The target is the response regulatory domain of ethylene receptor 2 from Oryza sativa subsp. japonica.

Target sequence: QVILVDSDDTNRAVTHKLLEKLGCLVLSVTSGIQCINSFASAESSFQLVVLDLTMRTMDGFDVALAIRKFRGNCWPPLIVALAASTDDTVRDRCQQAGINGLIQKPVTLAALGDELYRVL

Starting minibinder sequence: NISVKELARLAKKYKDNEELKEIFSAGIQLVIFFDESDKGDEELKEEGKKLFENLKEKLKKVGKKHGIDVEEDIKIVYKIKKDVLNR

Co-folded model of the target and the binder:
């Protein structure tokens, strides 16, 4: 099961559909706080977080860091980020935040599938 | 893709307003999604109409919020919707 974190209603709907086309069971949330609350509920085992880095309400890198701190030495999810840019600065910040994959927006089915295959 | 180029132009036109820029960037995402999809899927076409309508409503709200006249931009989005979903 996958958590999709994206504050934009159009992008979230499209990315949710793309993930479903790849065979994922998707829980879409609109904020980093909702994402953290889903882990706190603890009823589902989430193996993957797809995280939009361009959210305004909470820095996407801070969400990734919070996920890593919340899970501790338990099973950490893989985190794949969606970003407007994939330059060296963004790549360095992703590595520092424990983000395992990175896709440049706009997201295509092929790019999403390829990156998920690579990290899983 | 002419629809992607038009939406990119609109995103650049409003580069100093992040909310408007994000709307047109999401529009690009939506066009690419439907360009990659099966054109004969009537359920997907109905979802597309809803997603494009939501995008137009958000454009109206954000334009009004910032005191920016977006009526021509809305017409462009409407034409793009028709072009993408009726082909």
């Amino acid at each position: 099961q996958v958590i999709l974190v994206d504050s934009d209603d159009t992008n979230r709907a499209v990315t949710h559909k793309l993930l479903e086309k790849l065979g994922c069971l998707v829980l879409s949330v609109t904020s980093g706080i909702q994402c953290i609350n889903s882990f706190a509920s603890a009823e589902s085992s989430f193996q993957l977080v797809v995280l939009d880095l361009t959210m305004r309400t909470m820095d996407g890198f801070d969400v990734a860091l919070a996920i890593r701190k919340f899970r501790g030495n338990c099973w950490p999810p893989l985190i794949v980020a969606l970003a407007a840019s994939t330059d060296d600065t963004v790549r360095d910040r992703c590595q520092q935040a424990g983000i395992n994959g990175l896709i440049q927006k706009p997201v295509t089915l092929a790019a999403l599938g390829d990156e998920l295959y690579r990290v899983l | 893709n002419i629809s992607v180029k038009e939406l990119a132009r609109l995103a650049k036109k409003y580069k100093d307003n992040e909310e408007l820029k994000e709307i047109f960037s999401a529009g690009i995402q939506l066009v690419i999604f439907f360009d990659e999809s099966d054109k004969g899927d009537e359920e997907l076409k109905e979802e597309g109409k809803k997603l494009f309508e939501n995008l137009k409503e958000k454009l109206k709200k954000v334009g009004k919020k910032h005191g920016i006249d977006v009526e021509e931009d809305i017409k462009i989005v409407y034409k793009i919707k028709k072009d993408v979903l009726n082909r």

All structures and binding outcomes here are computed predictions, not measurements.

The first design carries E47D and K58Y. Of the two, the starting binder and this variant, the better predicted binder is the starting one, by far. In its helix 3, Glu47 forms a salt bridge with target Lys17, and Lys58 with target Asp8. Aspartate shortens the acidic side chain and tyrosine removes the positive charge, so either pairing could suffer. The starting binder remains the parent, the best design so far, on which new mutations are made.

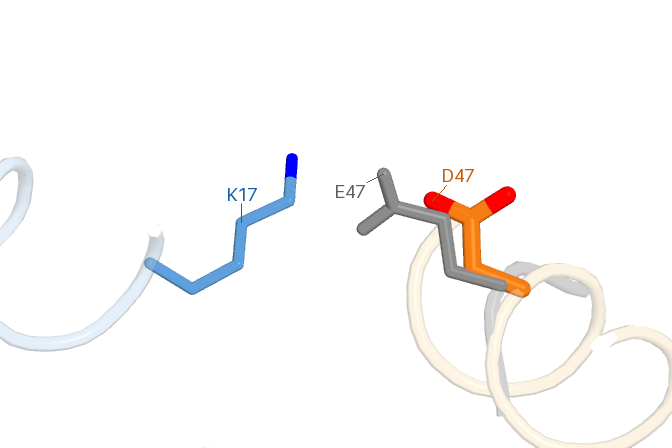
E47D laid onto the parent's pose near target Lys17, with the old side chain in gray, the new one in orange and target residues in blue. Only one of the repeated predictions is pictured each time, with dashes for its possible hydrogen bonds; the text follows the consensus of the predictions, so the two can differ.

For the binder carrying E19P, predicted association with the target is on par with the parent. Glutamate and proline alike only graze target Arg56 from this spot in helix 2. A hydrogen bond appears between binder Asn54 and target Asp9 without evident benefit, and the mutation is not kept.

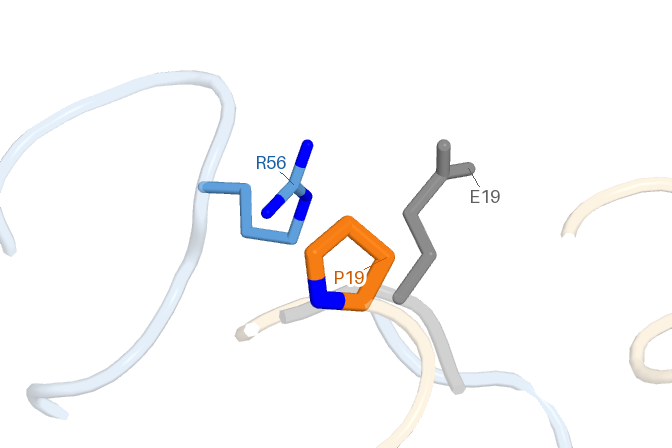
E19P beside target Arg56.

The model says Q29D with L51M greatly weakens the interface. In the parent, Gln29 in helix 2 lies against target Val14, Pro106 and Val107 and hydrogen bonds to the Val107 backbone, while binder Leu51 in helix 3 meets target Ala13. The variant cannot be placed reliably on the target. A short, charged aspartate plausibly suits that nonpolar patch poorly, though methionine may contribute. Both are dropped.

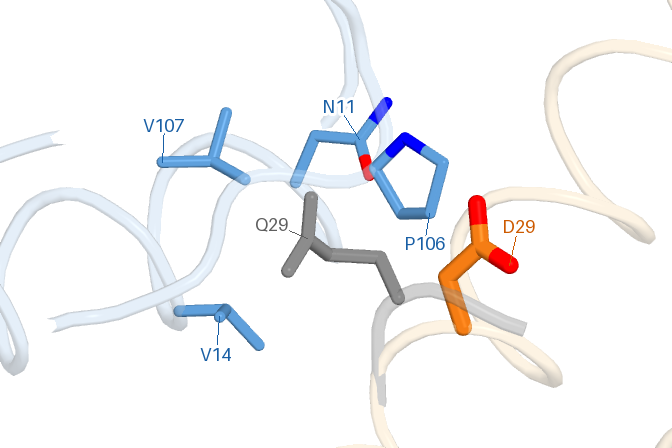
Q29D on the parent's pose, with target Asn11, Val14, Pro106 and Val107.

For this binder, E47L is predicted to help binding. Leucine gives up the salt bridge to target Lys17 and rests against that residue instead, while binder Glu43 takes over the charge pairing. Lysine has a hydrocarbon stem beneath its charged tip, so the arrangement may satisfy both parts. Binder Ile28 loosens its contact with target Pro106, but the variant still becomes the parent.

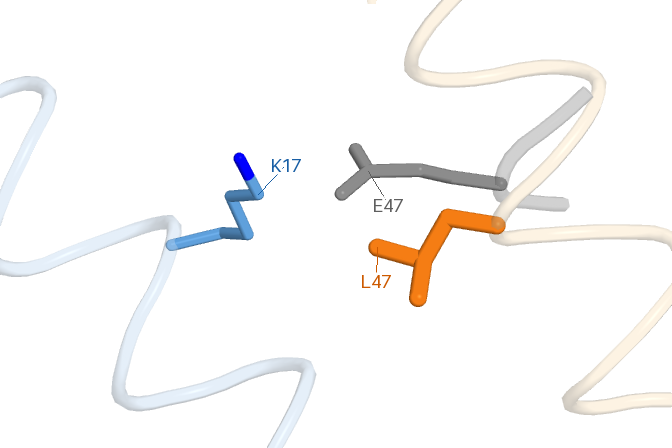
E47L beside target Lys17.

Next is the variant with A26G and I28T, whose predicted binding is far weaker than the parent's. Both sites are in helix 2, where the parent's Ala26 sits against target Thr10 and its Ile28 just brushes target Pro106. Glycine removes the contacting methyl group, and both new residues favor a helix less than those they replace, which may explain why no dependable binding mode emerges. The parent stays.

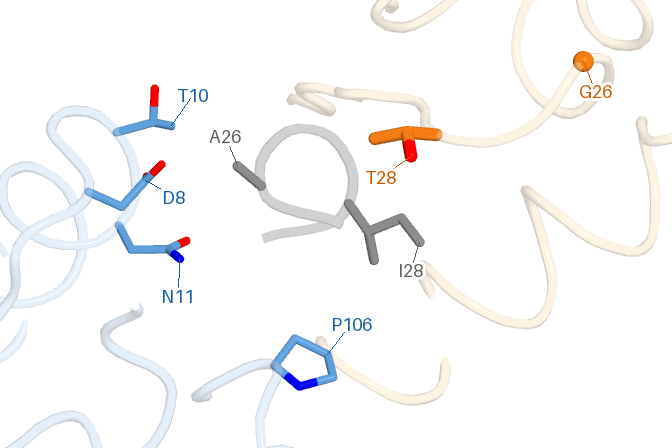
A26G and I28T on the parent's pose, with target Asp8, Thr10, Asn11 and Pro106.

Between the parent and a design with G27A and D38P, the better predicted binder is the new design. Binder position 27 has no lasting target contact before or after, but alanine may steady helix 2. In the binder's loop, Pro38 lightly touches target Lys21, where Asp38 had no stable partner. Binder Ser37 gains a hydrogen bond to that lysine and binder Ile28 settles back against target Pro106, while binder Glu43 loses its bridge to target Lys17. Neither mutation can be credited alone, and both pass into the new parent.

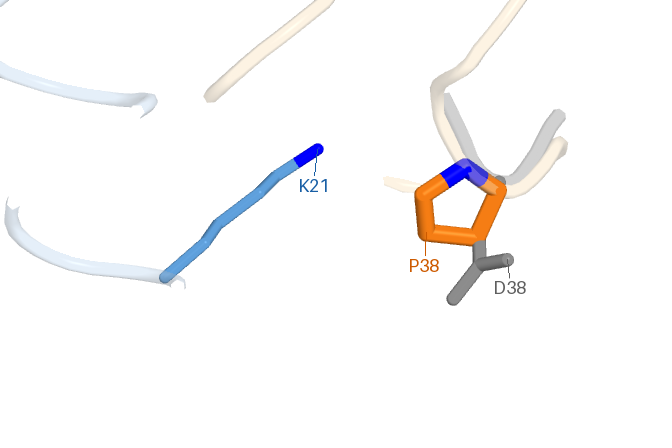
D38P beside target Lys21.

With F33V and K58I, modelled association is strongly disfavored relative to the parent. Binder Phe33 in helix 2 spans target Val14, Lys17 and Leu18, a surface that valine is probably too small to cover. Isoleucine, meanwhile, cannot replace the salt bridge from binder Lys58 to target Asp8. Either loss could be responsible, and neither mutation is kept.

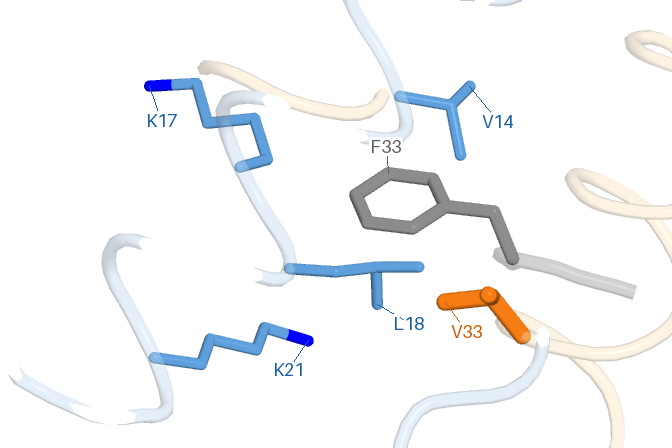
F33V on the parent's pose, with target Val14, Lys17, Leu18 and Lys21.

According to the model, S3E leaves the interface intact, with binding about the same. Neither serine nor glutamate at this helix 1 position holds a target contact. The salt bridge from binder Glu22 to target Arg56, seen in the starting design but not steady in the current parent, reappears. The parent is unchanged.

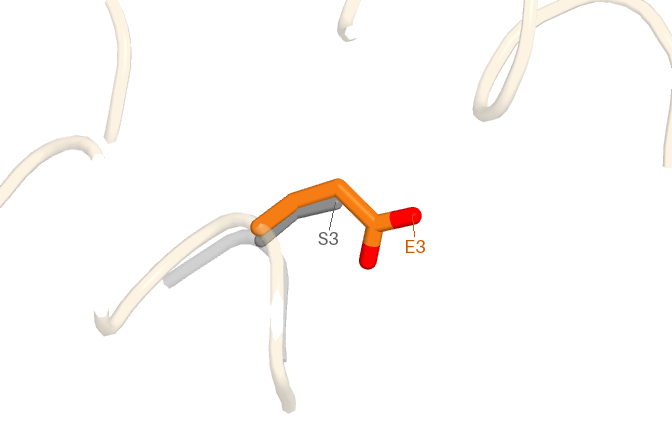
S3E, with no target residue close enough to draw.

Together, N1S and I23V are predicted to hinder binding severely. Neither Asn1 at the binder's terminus nor Ile23 in its helix 2 steadily touches the target, and the variant has no reliable bound structure, so contacts do not explain the result. A smaller residue at position 23 might disturb the binder's own packing. Both mutations are discarded.

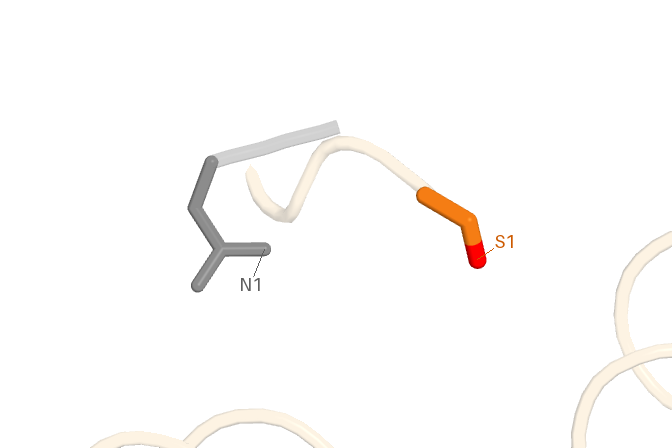
N1S on the parent's pose, with no target residue near enough to show.

The F33I variant has predicted binding far weaker than that of the parent, and it is set aside. This design isolates binder position 33: without the ring lying across target Val14, Lys17 and Leu18, the model finds no convincing placement. Isoleucine is also hydrophobic, so the reach and flat shape of phenylalanine seem to be what matter.

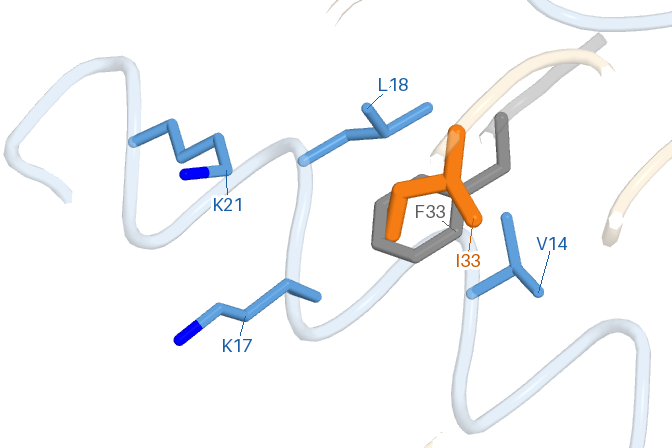
F33I with target Val14, Lys17, Leu18 and Lys21.

Of the parent and the K5R variant, neither is the better predicted binder. The mutation preserves a positive charge in helix 1, and neither side chain engages the target consistently. Binder Glu22 again pairs with target Arg56 to no clear advantage, so the parent stands.

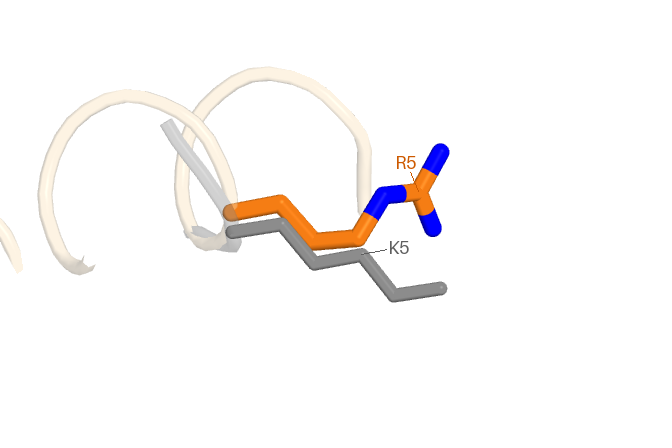
K5R, with no target residue within drawing range.

For the binder carrying Q29M and F33L, computed association is heavily disfavored, and its position on the target is uncertain. Methionine is about as long as glutamine but lacks the amide for hydrogen bonding to the backbone of target Val107. Leucine offers less surface than phenylalanine to target Val14, Lys17 and Leu18. The effects cannot be separated, and the parent is retained.

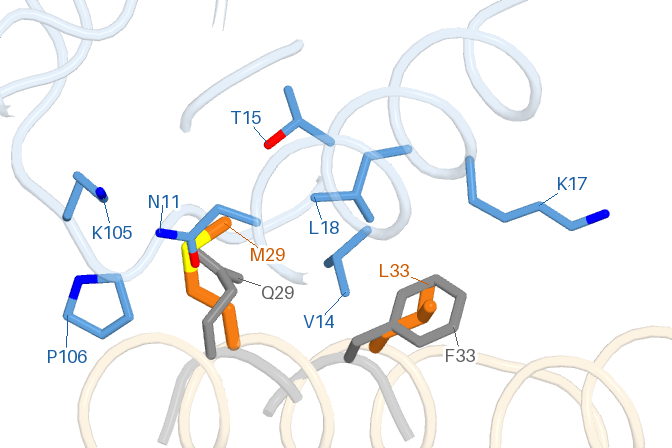
Q29M and F33L with target Asn11, Val14, Thr15, Lys17, Leu18, Lys105 and Pro106.

The model says Q29L with L51W weakens the interface sharply. Leucine might suit target Val14 and Pro106, but it too forfeits the hydrogen bond from binder Gln29 to target Val107. Tryptophan may also crowd the spot where binder Leu51 meets target Ala13. With no trustworthy structure for the variant, both explanations are inferences. Neither mutation goes forward.

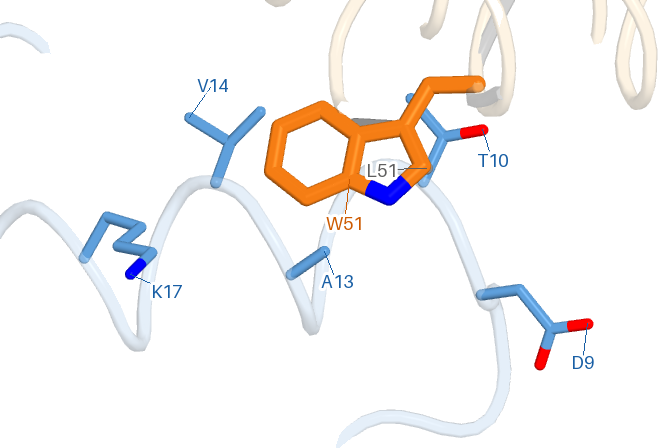
L51W on the parent's pose, with target Asp9, Thr10, Ala13, Val14 and Lys17.

For this binder, I32L with L47I is expected to hinder binding greatly. In the parent, Ile32 in helix 2 contacts target Pro106, and Leu47 contacts target Lys17. Each mutation only moves a side-chain branch, yet the variant has no well-defined docking. Shape may matter at either site, or isoleucine may suit helix 3 less well. The pair is dropped.

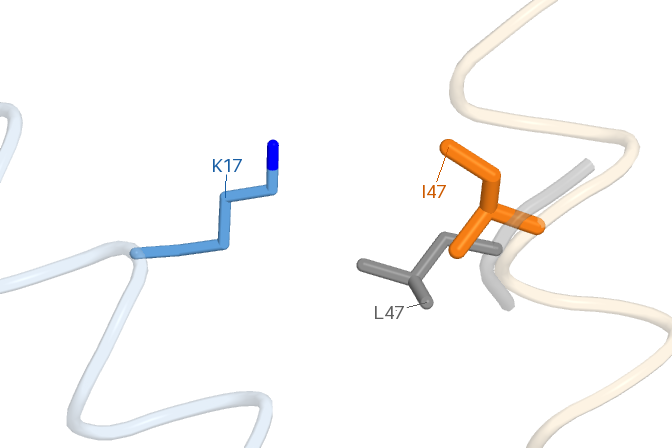
L47I on the parent's pose, beside target Lys17.

In the K75A design, modelled binding is on par with the parent's. This helix 4 position makes no persistent target contact as lysine or alanine, which fits the indifference to losing its charge. The bridge between binder Glu22 and target Arg56 shows up again, and the mutation is not adopted.

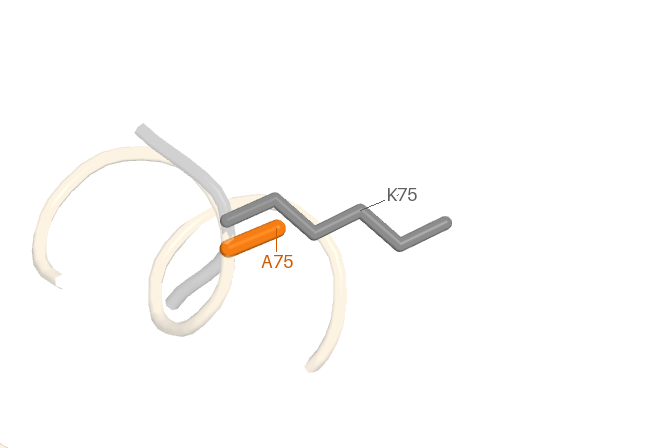
K75A, with no target residue close enough to appear.

Of the parent and the variant with I32V and K61R, the better predicted binder is the variant, which becomes the parent. Binder Val32 keeps the contact with target Pro106 and, like isoleucine, branches next to the backbone. Position 61 in binder helix 3 has no steady target contact as lysine or arginine. Binder Glu22 regains its bridge to target Arg56, while binder Ser37 loses its hydrogen bond to target Lys21. That bridge also appears in neutral designs, so the contacts do not clearly explain the gain, and neither mutation can claim it alone.

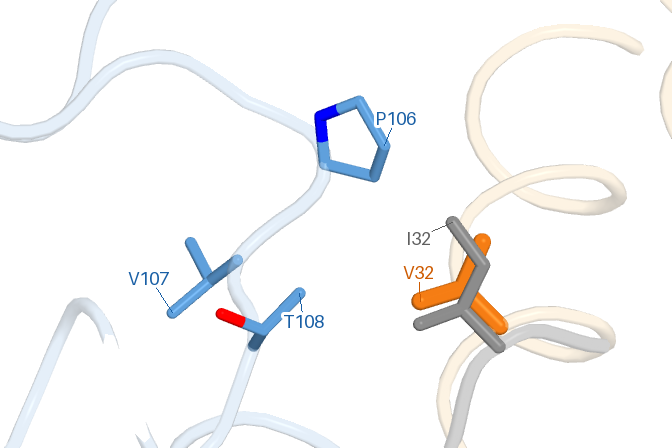
I32V with target Pro106, Val107 and Thr108.

This design is the best overall. It carries G27A, I32V, D38P, E47L and K61R, has a confidently modelled interface, and is predicted to bind far better than the starting binder.

Final sequence: NISVKELARLAKKYKDNEELKEIFSAAIQLVVFFDESPKGDEELKELGKKLFENLKEKLKRVGKKHGIDVEEDIKIVYKIKKDVLNR

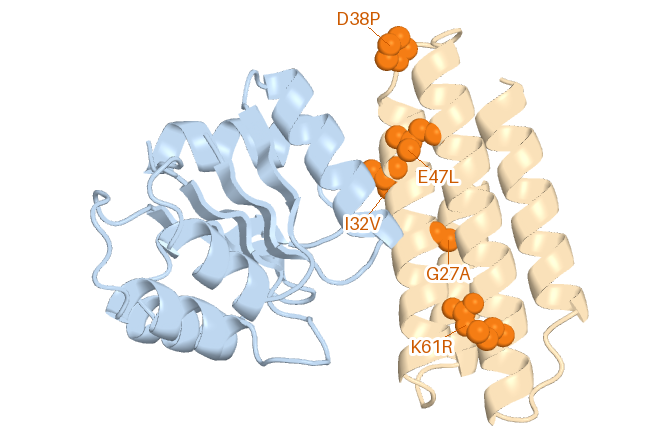
The whole final complex, with the target in pale blue, the binder in pale orange and side chains that differ from the start as orange spheres.

The predictions favor a binder that presents closely fitted, largely nonpolar side chains from helices 2 and 3. The clearest evidence is for phenylalanine at binder position 33, across target Val14, Lys17 and Leu18, and for leucine over glutamate at 47, against target Lys17. Paired mutations suggest keeping glutamine at 29 for the backbone of target Val107, valine or isoleucine at 32 for target Pro106, alanine at 26 for target Thr10, leucine at 51 for target Ala13, and lysine at 58 for target Asp8.

Around these, the favored design sets Ile28 against target Pro106, Leu30 and Leu55 against target Thr10, and Glu19 and Glu22 against target Arg56. Its Glu36 meets target Thr108 and hydrogen bonds to the backbone of target Leu109. Binder Ala27 and Pro38 are favored as a pair, possibly because they stiffen the fold.

The predictions argue against swapping binder Phe33 for an aliphatic residue and, less directly, against losing the amide at 29 or the charge at 58, putting glycine at 26, or trimming Ile23. Hydrophobic residues should not be treated as interchangeable here, and the mutations tried at binder positions 3, 5, 19 and 75 offer no predicted gain.